Researcher: The target is a thioesterase from Pseudomonadota, possibly a single domain of it. The site spans an acidic helix, the tail that follows it, and a neighbouring arginine-bearing strand and loop. The binder is an antibody Fv.

Target sequence: MGHMNVMYYINFFDQASCHALSACGYKWTEMGDQNMGFADVKHTVEYKGEQKVGSPIVVESCVTRRGRTSLTLKHRMTNAETGELAATMEVITIHFDLAARKPVPLREDTIELIDSLLVENPED

Starting binder: VH: EVQLVESGGGLVKPGGSLRLSCAASGFTFSDSRMHWVRQAPGKGLEWVSSITSRGDSTYYADSVKGRFTISRDNSGNSLFLQMNSLRVEDTAVYYCARTETITRNGNYFDVIANWGQGTLVTVSS VL: QSVLTQTPSASGTPGQRVTISCSGSRSLMRNRQIYWFQQFPGAAPQLLIYRSKRRASGVPARFSGSKSDTSASLAISGLRSEDEAHYYCAAFDSSRFARVFGGGTKVTVL

Predicted starting complex, target first:
């Protein structure tokens, strides 16, 4: 039985980031059509426990900070059978114009949705 | 000092129209989201409409959708509410309100912080 | 149904603690932030609390906010006669892309 390597953890966290950004009003497919995206500038990952390949994993996500062009996301990965914390990731990501290759402000029509999802002290 | 001054309220018959204005000063109007919130006499607050800082998106309460139009003139520092097909239940004081961005430890927090004095709209036969 | 429910009134004597509640559906309230507004008679509302527990600039420390998954509370400790006003909670209802206000609580200082 193989244990999940770092690549599997990162894949789950990348999917979680896409889902979190979609919940904030940034759908993956529409961003590509608009030549817009998010560029991750920092990941902080803590590995808390090994998981076997095929383990039932749940990732819970929240927004912990909103800046002018940036979001900070936090992801928690737990084993759904045992409840044990497997890993966490904090992500700093920047809204980015792919054509101009520069940061741009978060879309104004998403600000209230982002703020409604924001958790200032996660795991309090 | 931030100031929001509403005008254009008055008495109007059901089915009529009225246009409200809000003159803004003391802040960069073109950087702020703006709102209309109403309060029927003796009642609570009801959100009516919002508009983005550049005017490219508008939002309406279900009770006014299709009848009211929010707009803004950023060069004239003015917010507007065109009210058509008015009903008795639209009777209220109408407030202009501004979203302010509070920055704290690198976090941005948008809040509805500044309100005008309101203008009374009375819809009756 | 994105209605915020407040008790219609609360009262206390000077120096007492008064608590105002605001409740809503889990979908409106869970992981969401509540805002509180104070309105004196004949005046426009004023921001009192943002992000459920943060005081707006100039708001005295005797005002505090708290929140759970389905409810929020505004507490006034050391009640003063100048605190007599209506208090409204508010939230953003993402399912309707709409702002929602509670029905208001009139605080009376006896």
């Amino acid at each position: 039985m193989g244990h999940m390597n770092v690549m599997y953890y990162i894949n789950f966290f990348d999917q979680a980031s896409c889902h979190a950004l979609s919940a904030c009003g940034y759908k993956w497919t529409e961003m590509g059509d608009q030549n817009m995206g998010f560029a991750d500038v920092k990941h902080t990952v803590e590995y808390k426990g090994e998981q076997k390949v095929g383990s039932p994993i749940v990732v819970e996500s929240c927004v912990t900070r909103r800046g002018r062009t940036s979001l900070t996301l936090k992801h928690r990965m737990t084993n759904a059978e045992t409840g044990e914390l497997a890993a966490t990731m904090e992500v700093i990501t920047i809204h980015f114009d792919l054509a101009a290759r520069k940061p741009v402000p978060l879309r104004e029509d998403t600000i209230e949705l982002i703020d409604s999802l924001l958790v200032e002290n996660p795991e309090d | 000092e931030v100031q929001l001054v509403e005008s254009g309220g008055g008495l109007v018959k059901p089915g009529g129209s009225l246009r409200l204005s809000c003159a803004a000063s003391g802040f960069t109007f073109s950087d702020s989201r703006m709102h209309w919130v109403r309060q029927a006499p003796g009642k609570g607050l009801e959100w009516v409409s919002s508009i983005t800082s550049r005017g490219d998106s508008t939002y309406y309460a279900d009770s006014v959708k299709g009848r009211f139009t929010i707009s803004r003139d950023n060069s004239g520092n003015s917010l507007f509410l065109q009210m058509n097909s008015l009903r008795v239940e639209d009777t209220a004081v109408y407030y202009c309100a501004r979203t302010e961005t509070i920055t704290r430890n690198g976090n941005y927090f948008d809040v509805i912080a500044n309100w005008g004095q309101g203008t009374l709209v009375t819809v009756s036969s | 149904q994105s209605v915020l429910t407040q008790t219609p009134s609360a009262s206390g004597t000077p120096g007492q603690r008064v608590t105002i509640s605001c409740s809503g559906s889990r979908s409106l309230m869970r992981n969401r932030q509540i805002y509180w507004f104070q309105q004196f008679p004949g005046a426009a509302p004023q921001l009192l609390i943002y992000r459920s527990k943060r005081r707006a600039s100039g708001v005295p420390a005797r005002f505090s906010g708290s929140k759970s998954d389905t409810s929020a509370s505004l507490a006034i400790s050391g009640l003063r006669s100048e605190d007599e006003a209506h208090y409204y909670c508010a939230a953003f209802d993402s399912s309707r892309f709409a702002r929602v206000f509670g029905g208001g609580t009139k605080v009376t200082v006896l």

Modeller: All structures and binding outcomes here are computed predictions, not measurements. H: and L: mark the binder's heavy and light chains, each numbered sequentially, and unprefixed residues belong to the target. Each trial is compared with the parent sequence, the best design so far.

Researcher: What happens with H:Ser53Arg in CDR-H2 and H:Tyr108Trp in CDR-H3?

Modeller: Predicted binding is much weaker, with no reliable pose. In the parent, H:Ser53 hydrogen-bonds to Glu108 through both backbone and side chain, while H:Tyr108 hydrogen-bonds to Arg66 and lies against Arg66, Gly67 and Arg68. Either larger replacement might crowd its site.

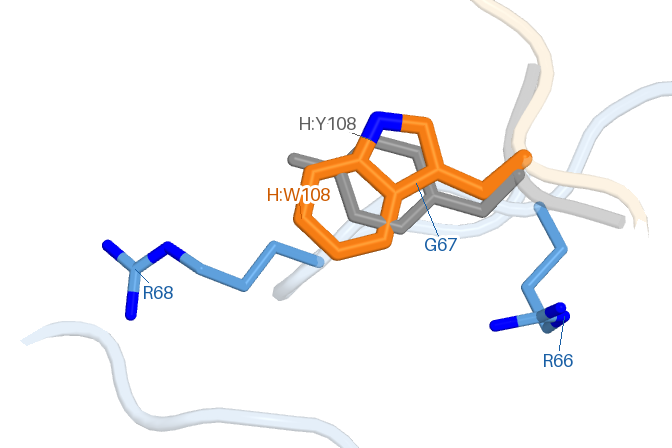
H:Tyr108Trp beside Arg66, Gly67 and Arg68, with the old side chain gray, the new one orange and the target's residues blue. Only one of the repeated predictions is pictured each time, with dashes for its possible hydrogen bonds; the text follows the consensus of the predictions, so the two can differ.

Researcher: And H:Asn107Tyr, also in CDR-H3?

Modeller: Predicted binding is about the same, so the parent stays. Tyrosine rests against Arg65 just as asparagine does, gaining no new partner. Elsewhere, hydrogen bonds to Asp115 and Leu118 and a contact with Leu113 disappear.

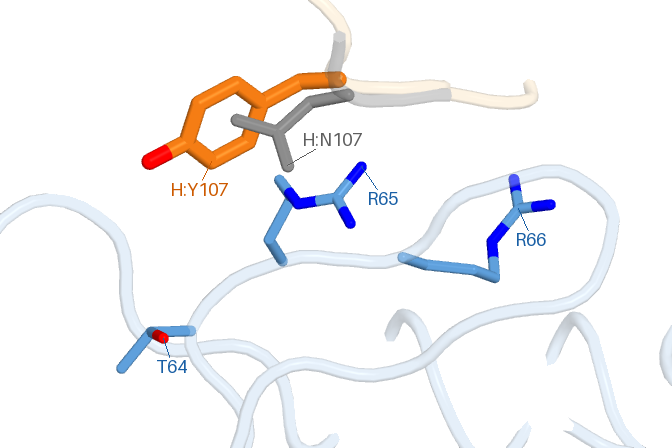
H:Asn107Tyr near Thr64, Arg65 and Arg66.

Researcher: What about H:Arg33Phe in CDR-H1, H:Ser53Tyr, H:Phe109Leu in CDR-H3 and L:Arg51Met in CDR-L2?

Modeller: Together they make predicted binding much weaker, and the complex cannot be placed with confidence. They remove H:Arg33's packing against Glu108 and Ile111, the serine hydroxyl at Glu108, and L:Arg51's salt bridge to Glu120 and hydrogen bonds to the Asp115 and Leu118 backbone. H:Phe109 only grazes the target. Losing two positive charges beside acidic residues is a plausible cause.

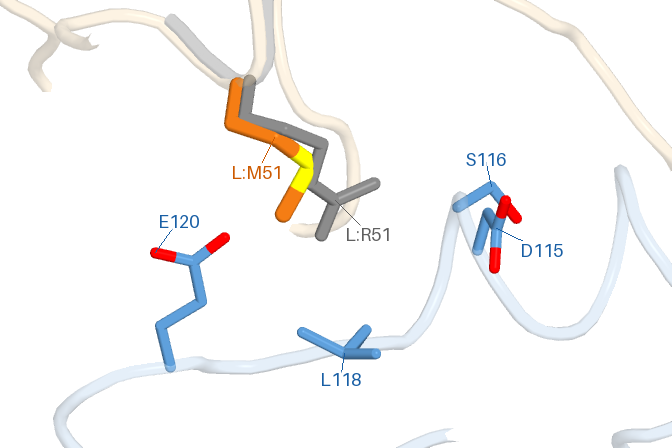
L:Arg51Met, laid onto the parent's pose, with Asp115, Ser116, Leu118 and Glu120.

Researcher: How do L:Phe92Thr and L:Arg99Ile fare in CDR-L3?

Modeller: Predicted binding is far weaker, and no trustworthy pose emerges. In the parent, L:Phe92 covers Glu112 and Leu113, and L:Arg99 forms a salt bridge with Glu112. Threonine has less reach and isoleucine has no charge, so this part of the helix probably loses support.

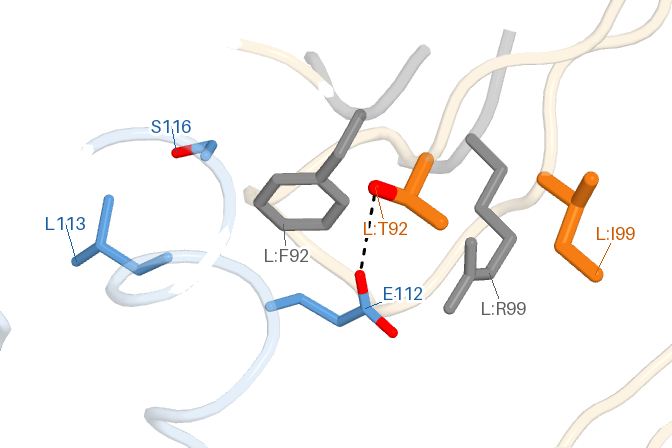
L:Phe92Thr and L:Arg99Ile beside Glu112, Leu113 and Ser116.

Researcher: Suppose L:Phe92Thr is paired with H:Arg33Leu.

Modeller: Again predicted binding is much weaker, without a dependable pose. L:Arg99 remains, but the side chains touching Glu108, Ile111, Glu112 and Leu113 shrink, and a positive charge is lost. Neither mutation appears alone, so their effects cannot be separated.

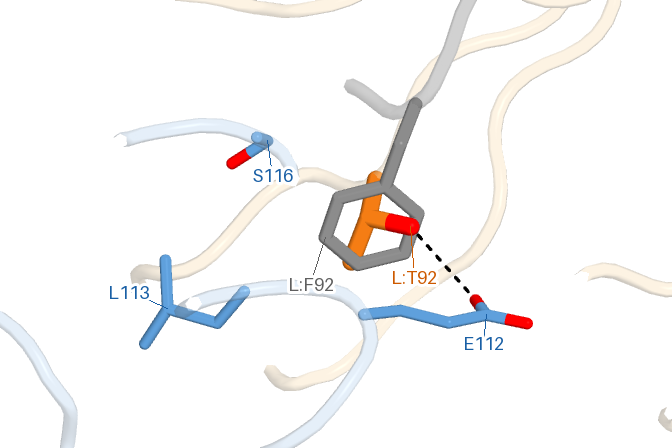
L:Phe92Thr with Glu112, Leu113 and Ser116.

Researcher: What do H:Thr52Tyr in CDR-H2 and L:Ser94Val in CDR-L3 do?

Modeller: They give stronger predicted binding, and both enter the parent sequence. Threonine touches only Glu108, whereas tyrosine lies across Glu108 and Asp109. Valine, like serine, barely reaches Leu113, and also brushes Ser116. Broader coverage of the helix may explain the gain, although H:Asp110 loses its backbone hydrogen bond to Asp115 and L:Phe92 its contact with Leu113.

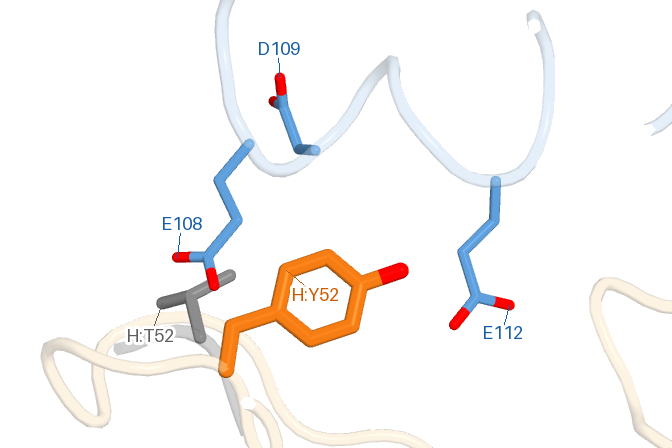
H:Thr52Tyr beside Glu108, Asp109 and Glu112.

Researcher: From there, what about H:Tyr52Phe, L:Arg51Lys, L:Phe92Ile and L:Arg99His?

Modeller: Predicted binding is weaker. Phenylalanine still covers Glu108 and Asp109, and isoleucine still meets Glu112. Lysine hydrogen-bonds to the Leu118 backbone but only rests against Glu120, and histidine hardly reaches Glu112. Both arginine salt bridges are therefore gone, which may outweigh new contacts elsewhere with Asp109, Asp115 and Leu118.

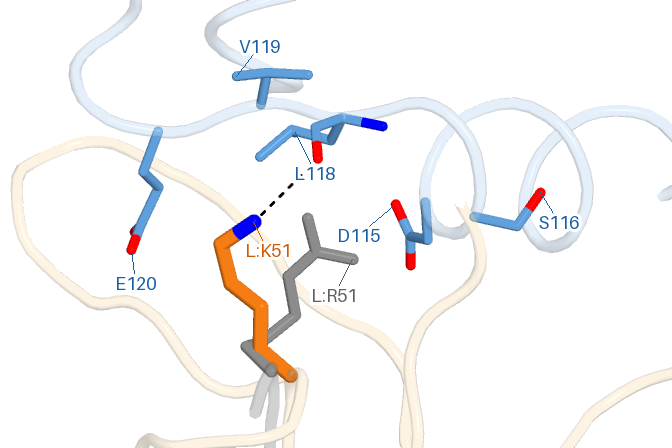
L:Arg51Lys with Asp115, Ser116, Leu118, Val119 and Glu120.

Researcher: And H:Asn107Tyr combined with H:Asp110Trp, both in CDR-H3?

Modeller: That pair makes predicted binding much weaker, leaving the pose uncertain. In the parent, H:Asp110 forms a salt bridge with Arg66 and touches Ile111, though it sits near the like-charged Asp115. Since the tyrosine made little difference earlier, suspicion falls on the tryptophan.

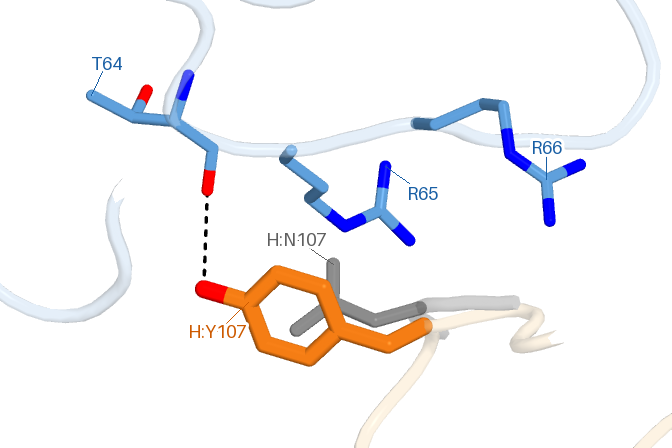
H:Asn107Tyr alongside Thr64, Arg65 and Arg66.

Researcher: What does H:Asp110Trp do alone?

Modeller: Predicted binding is again far weaker, with no credible pose, so this mutation is enough to do the damage in this parent. Tryptophan could suit the hydrophobic Ile111, but it leaves Arg66 without an acidic partner on the binder. Its bulk may also be hard to fit among the present neighbours.

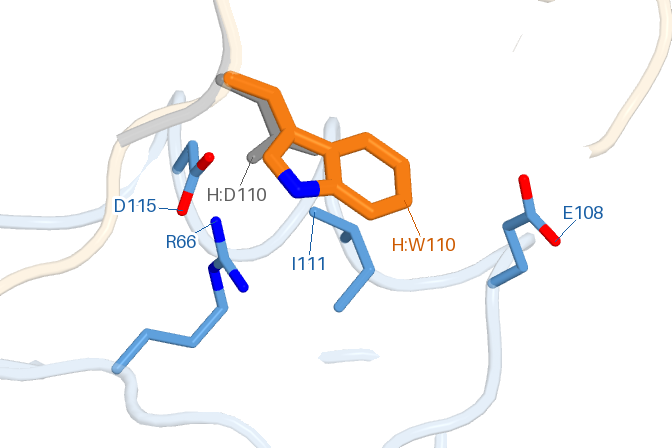
H:Asp110Trp among Arg66, Glu108, Ile111 and Asp115.

Researcher: How about L:Asn31Gln in CDR-L1 with L:Val94Leu?

Modeller: Predicted binding is essentially unchanged, and neither is kept. Glutamine skims Ser116 and Leu117, where asparagine skims only Ser116. Leucine turns valine's glancing contacts with Leu113 and Ser116 into real packing, but H:Asp110 loses touch with Ile111. Extra length at this edge seems to bring little.

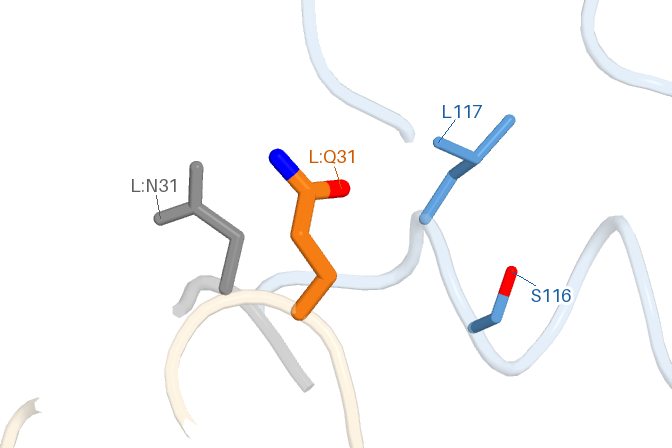
L:Asn31Gln near Ser116 and Leu117.

Researcher: What follows from H:Tyr52Thr with H:Asp110Asn?

Modeller: Much weaker predicted binding, and no well-defined pose. Returning to threonine gives up the ring over Glu108 and Asp109, while asparagine removes the charge facing Arg66. The starting design holds its pose with that threonine, which points toward the asparagine.

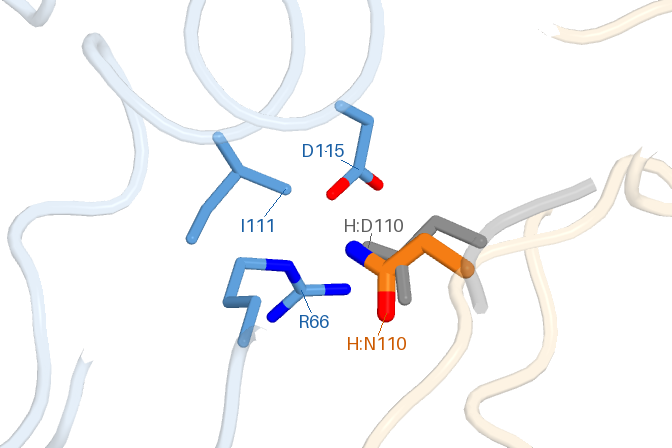
H:Asp110Asn with Arg66, Ile111 and Asp115.

Researcher: Consider H:Tyr52Lys by itself.

Modeller: It leaves predicted binding weaker. Lysine keeps the contacts with Glu108 and Asp109 and even adds a salt bridge to Glu112, but H:Asp56 now lies near the like-charged Glu108. That repulsion, or trading a flat ring for a flexible chain, may cost more than the exposed charge pair provides.

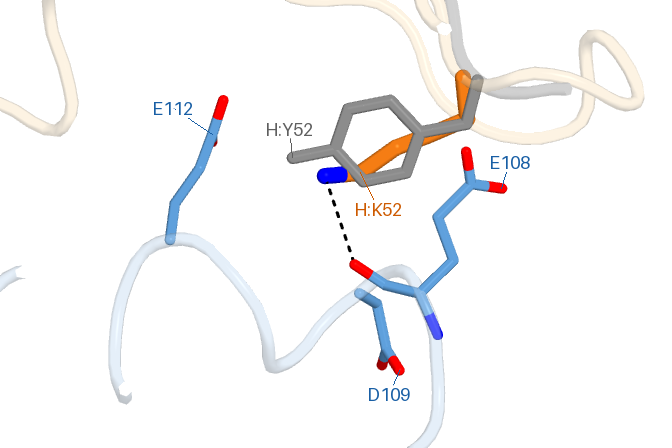
H:Tyr52Lys beside Glu108, Asp109 and Glu112.

Researcher: And H:Asp110Asn with nothing else changed?

Modeller: Predicted binding is much weaker, and the pose is unresolved. Asparagine is nearly the same size as aspartate, so this mainly tests charge. It suggests that the salt bridge to Arg66 is worth more than relieving the repulsion from Asp115.

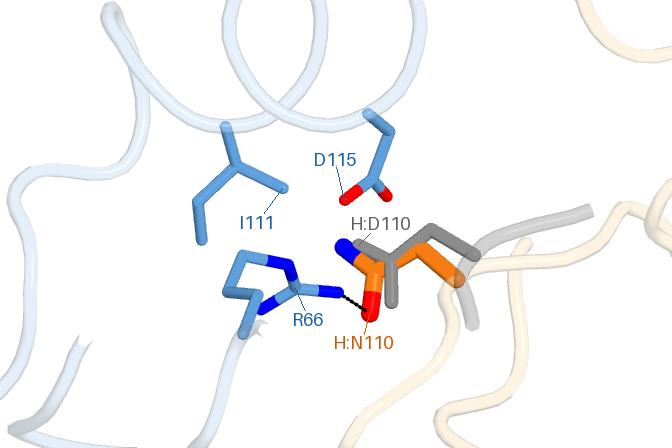
H:Asp110Asn shown against Arg66, Ile111 and Asp115.

Researcher: What about H:His35Gln in CDR-H1, together with H:Ser53Asn, L:Asn31Thr and L:Phe92Asp?

Modeller: The combination has far weaker predicted binding and no convincing pose. H:His35 and L:Asn31 only graze Glu112 and Ser116, respectively. Likelier causes are disturbing H:Ser53's hydrogen bonds to Glu108 and putting a negative charge where L:Phe92 meets Glu112, though neither is isolated.

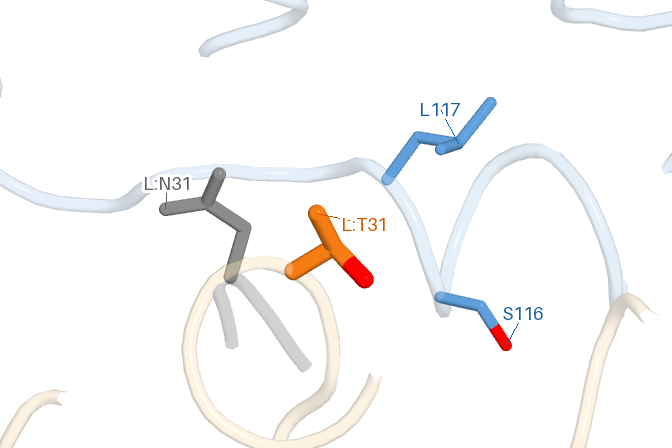
L:Asn31Thr, laid onto the parent's pose, near Ser116 and Leu117.

Researcher: How does H:Asn107Gln fare with L:Arg54Lys in CDR-L2?

Modeller: There is no real change in predicted binding, so the parent stands. Glutamine still rests on Arg65, and lysine preserves the salt bridge to Glu120. Both retain the original chemistry, and the loss of L:Gln33's hydrogen bond to the Leu118 backbone appears tolerable.

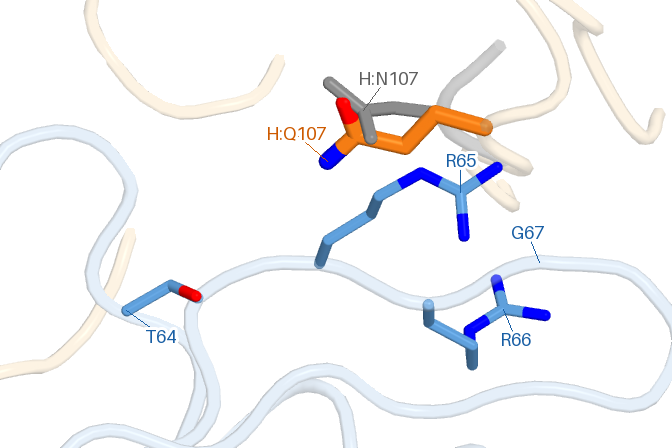
H:Asn107Gln with Thr64, Arg65, Arg66 and Gly67.

Researcher: What happens with L:Arg32Pro in CDR-L1?

Modeller: Predicted binding is stronger, and proline joins the parent sequence. In the outgoing parent, the arginine scarcely contacts Ser116 and Leu117. Proline sits against Ser116, and its neighbour L:Asn31 now does too, although L:Gln33 loses its hydrogen bond to Leu118. The compact, rigid ring may hold the loop closer to the helix end.

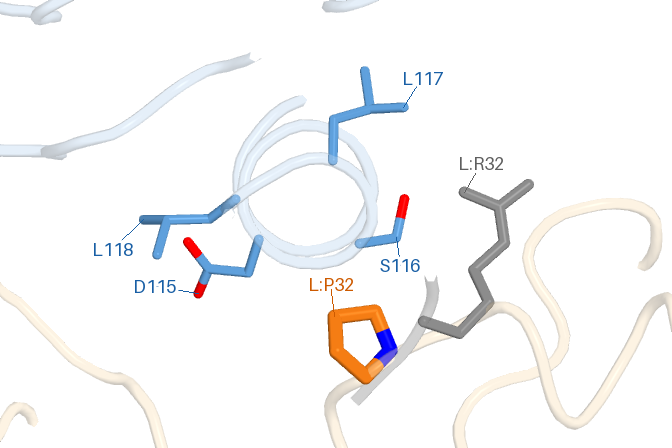
L:Arg32Pro beside Asp115, Ser116, Leu117 and Leu118.

Researcher: And H:Asn107Tyr, H:Tyr108Glu, H:Asp110Trp and L:Phe92Gln together?

Modeller: Predicted binding is stronger, and all four are kept. H:Glu108 gives up tyrosine's contact with Arg68, but retains a backbone hydrogen bond to Arg66 and takes over the salt bridge from H:Asp110. H:Trp110 lies against the target's Glu108 and Ile111. H:Tyr107, where asparagine touched only Arg65, hydrogen-bonds to Arg65, Asp124 and the Asn121 backbone, and also contacts Leu118 and Glu120. L:Gln92 meets Glu112 as phenylalanine did.

Moving the acid along the loop may be why tryptophan is now tolerated. The parent also carries L:Pro32 this time, however, and no single mutation can take the credit.

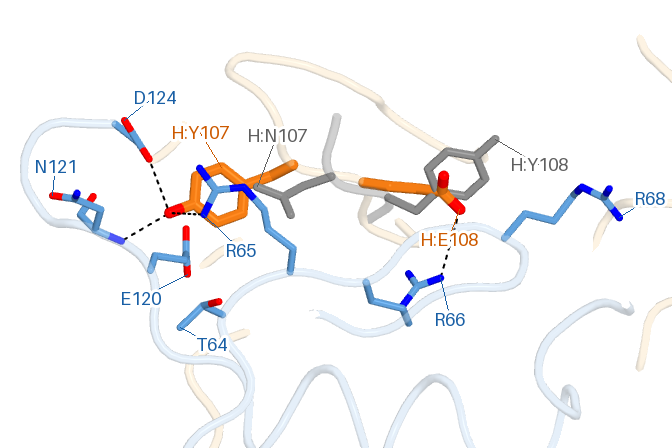
H:Asn107Tyr and H:Tyr108Glu with Thr64, Arg65, Arg66, Arg68, Glu120, Asn121 and Asp124.

Researcher: Which design comes out best overall?

Modeller: That one, with much stronger predicted binding than the start and a confidently modelled interface. It carries H:Thr52Tyr, H:Asn107Tyr, H:Tyr108Glu, H:Asp110Trp, L:Arg32Pro, L:Phe92Gln and L:Ser94Val.

Final binder: VH: EVQLVESGGGLVKPGGSLRLSCAASGFTFSDSRMHWVRQAPGKGLEWVSSIYSRGDSTYYADSVKGRFTISRDNSGNSLFLQMNSLRVEDTAVYYCARTETITRNGYEFWVIANWGQGTLVTVSS VL: QSVLTQTPSASGTPGQRVTISCSGSRSLMRNPQIYWFQQFPGAAPQLLIYRSKRRASGVPARFSGSKSDTSASLAISGLRSEDEAHYYCAAQDVSRFARVFGGGTKVTVL

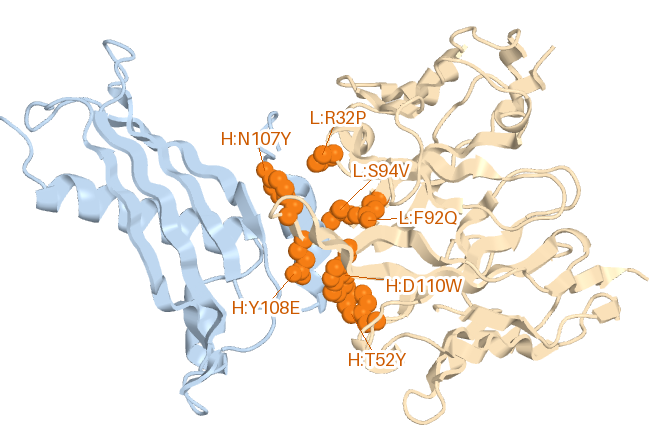
The whole final complex, with the target pale blue, the binder pale orange and side chains that differ from the start as orange spheres.

Researcher: So what does this target want from a binder?

Modeller: The predictions favor an acidic CDR-H3 side chain paired with Arg66, supplied by either H:Asp110 or H:Glu108. With the acid at H:108, the best design fits tryptophan against Ile111 and tyrosine between Arg65 and the tail.

They also favor positive partners for the target's glutamates: H:Arg33 for Glu108 and Glu112, L:Arg99 for Glu112, and L:Arg51 and L:Arg54 for Glu120, with lysine tolerated at L:54. Along the helix, they favor tyrosine at H:52, the small hydrogen-bonding H:Ser53, and proline at L:32 against Ser116. L:92 accepts phenylalanine or, in the final setting, glutamine.

Avoid leaving Arg66 unpaired, or assuming that an added salt bridge helps, as lysine at H:52 shows. Be wary of replacing H:Arg33, H:Ser53, L:Arg51 or L:Arg99, or of putting threonine or aspartate at L:92. All such variants have weaker predicted binding, though each carries other mutations too.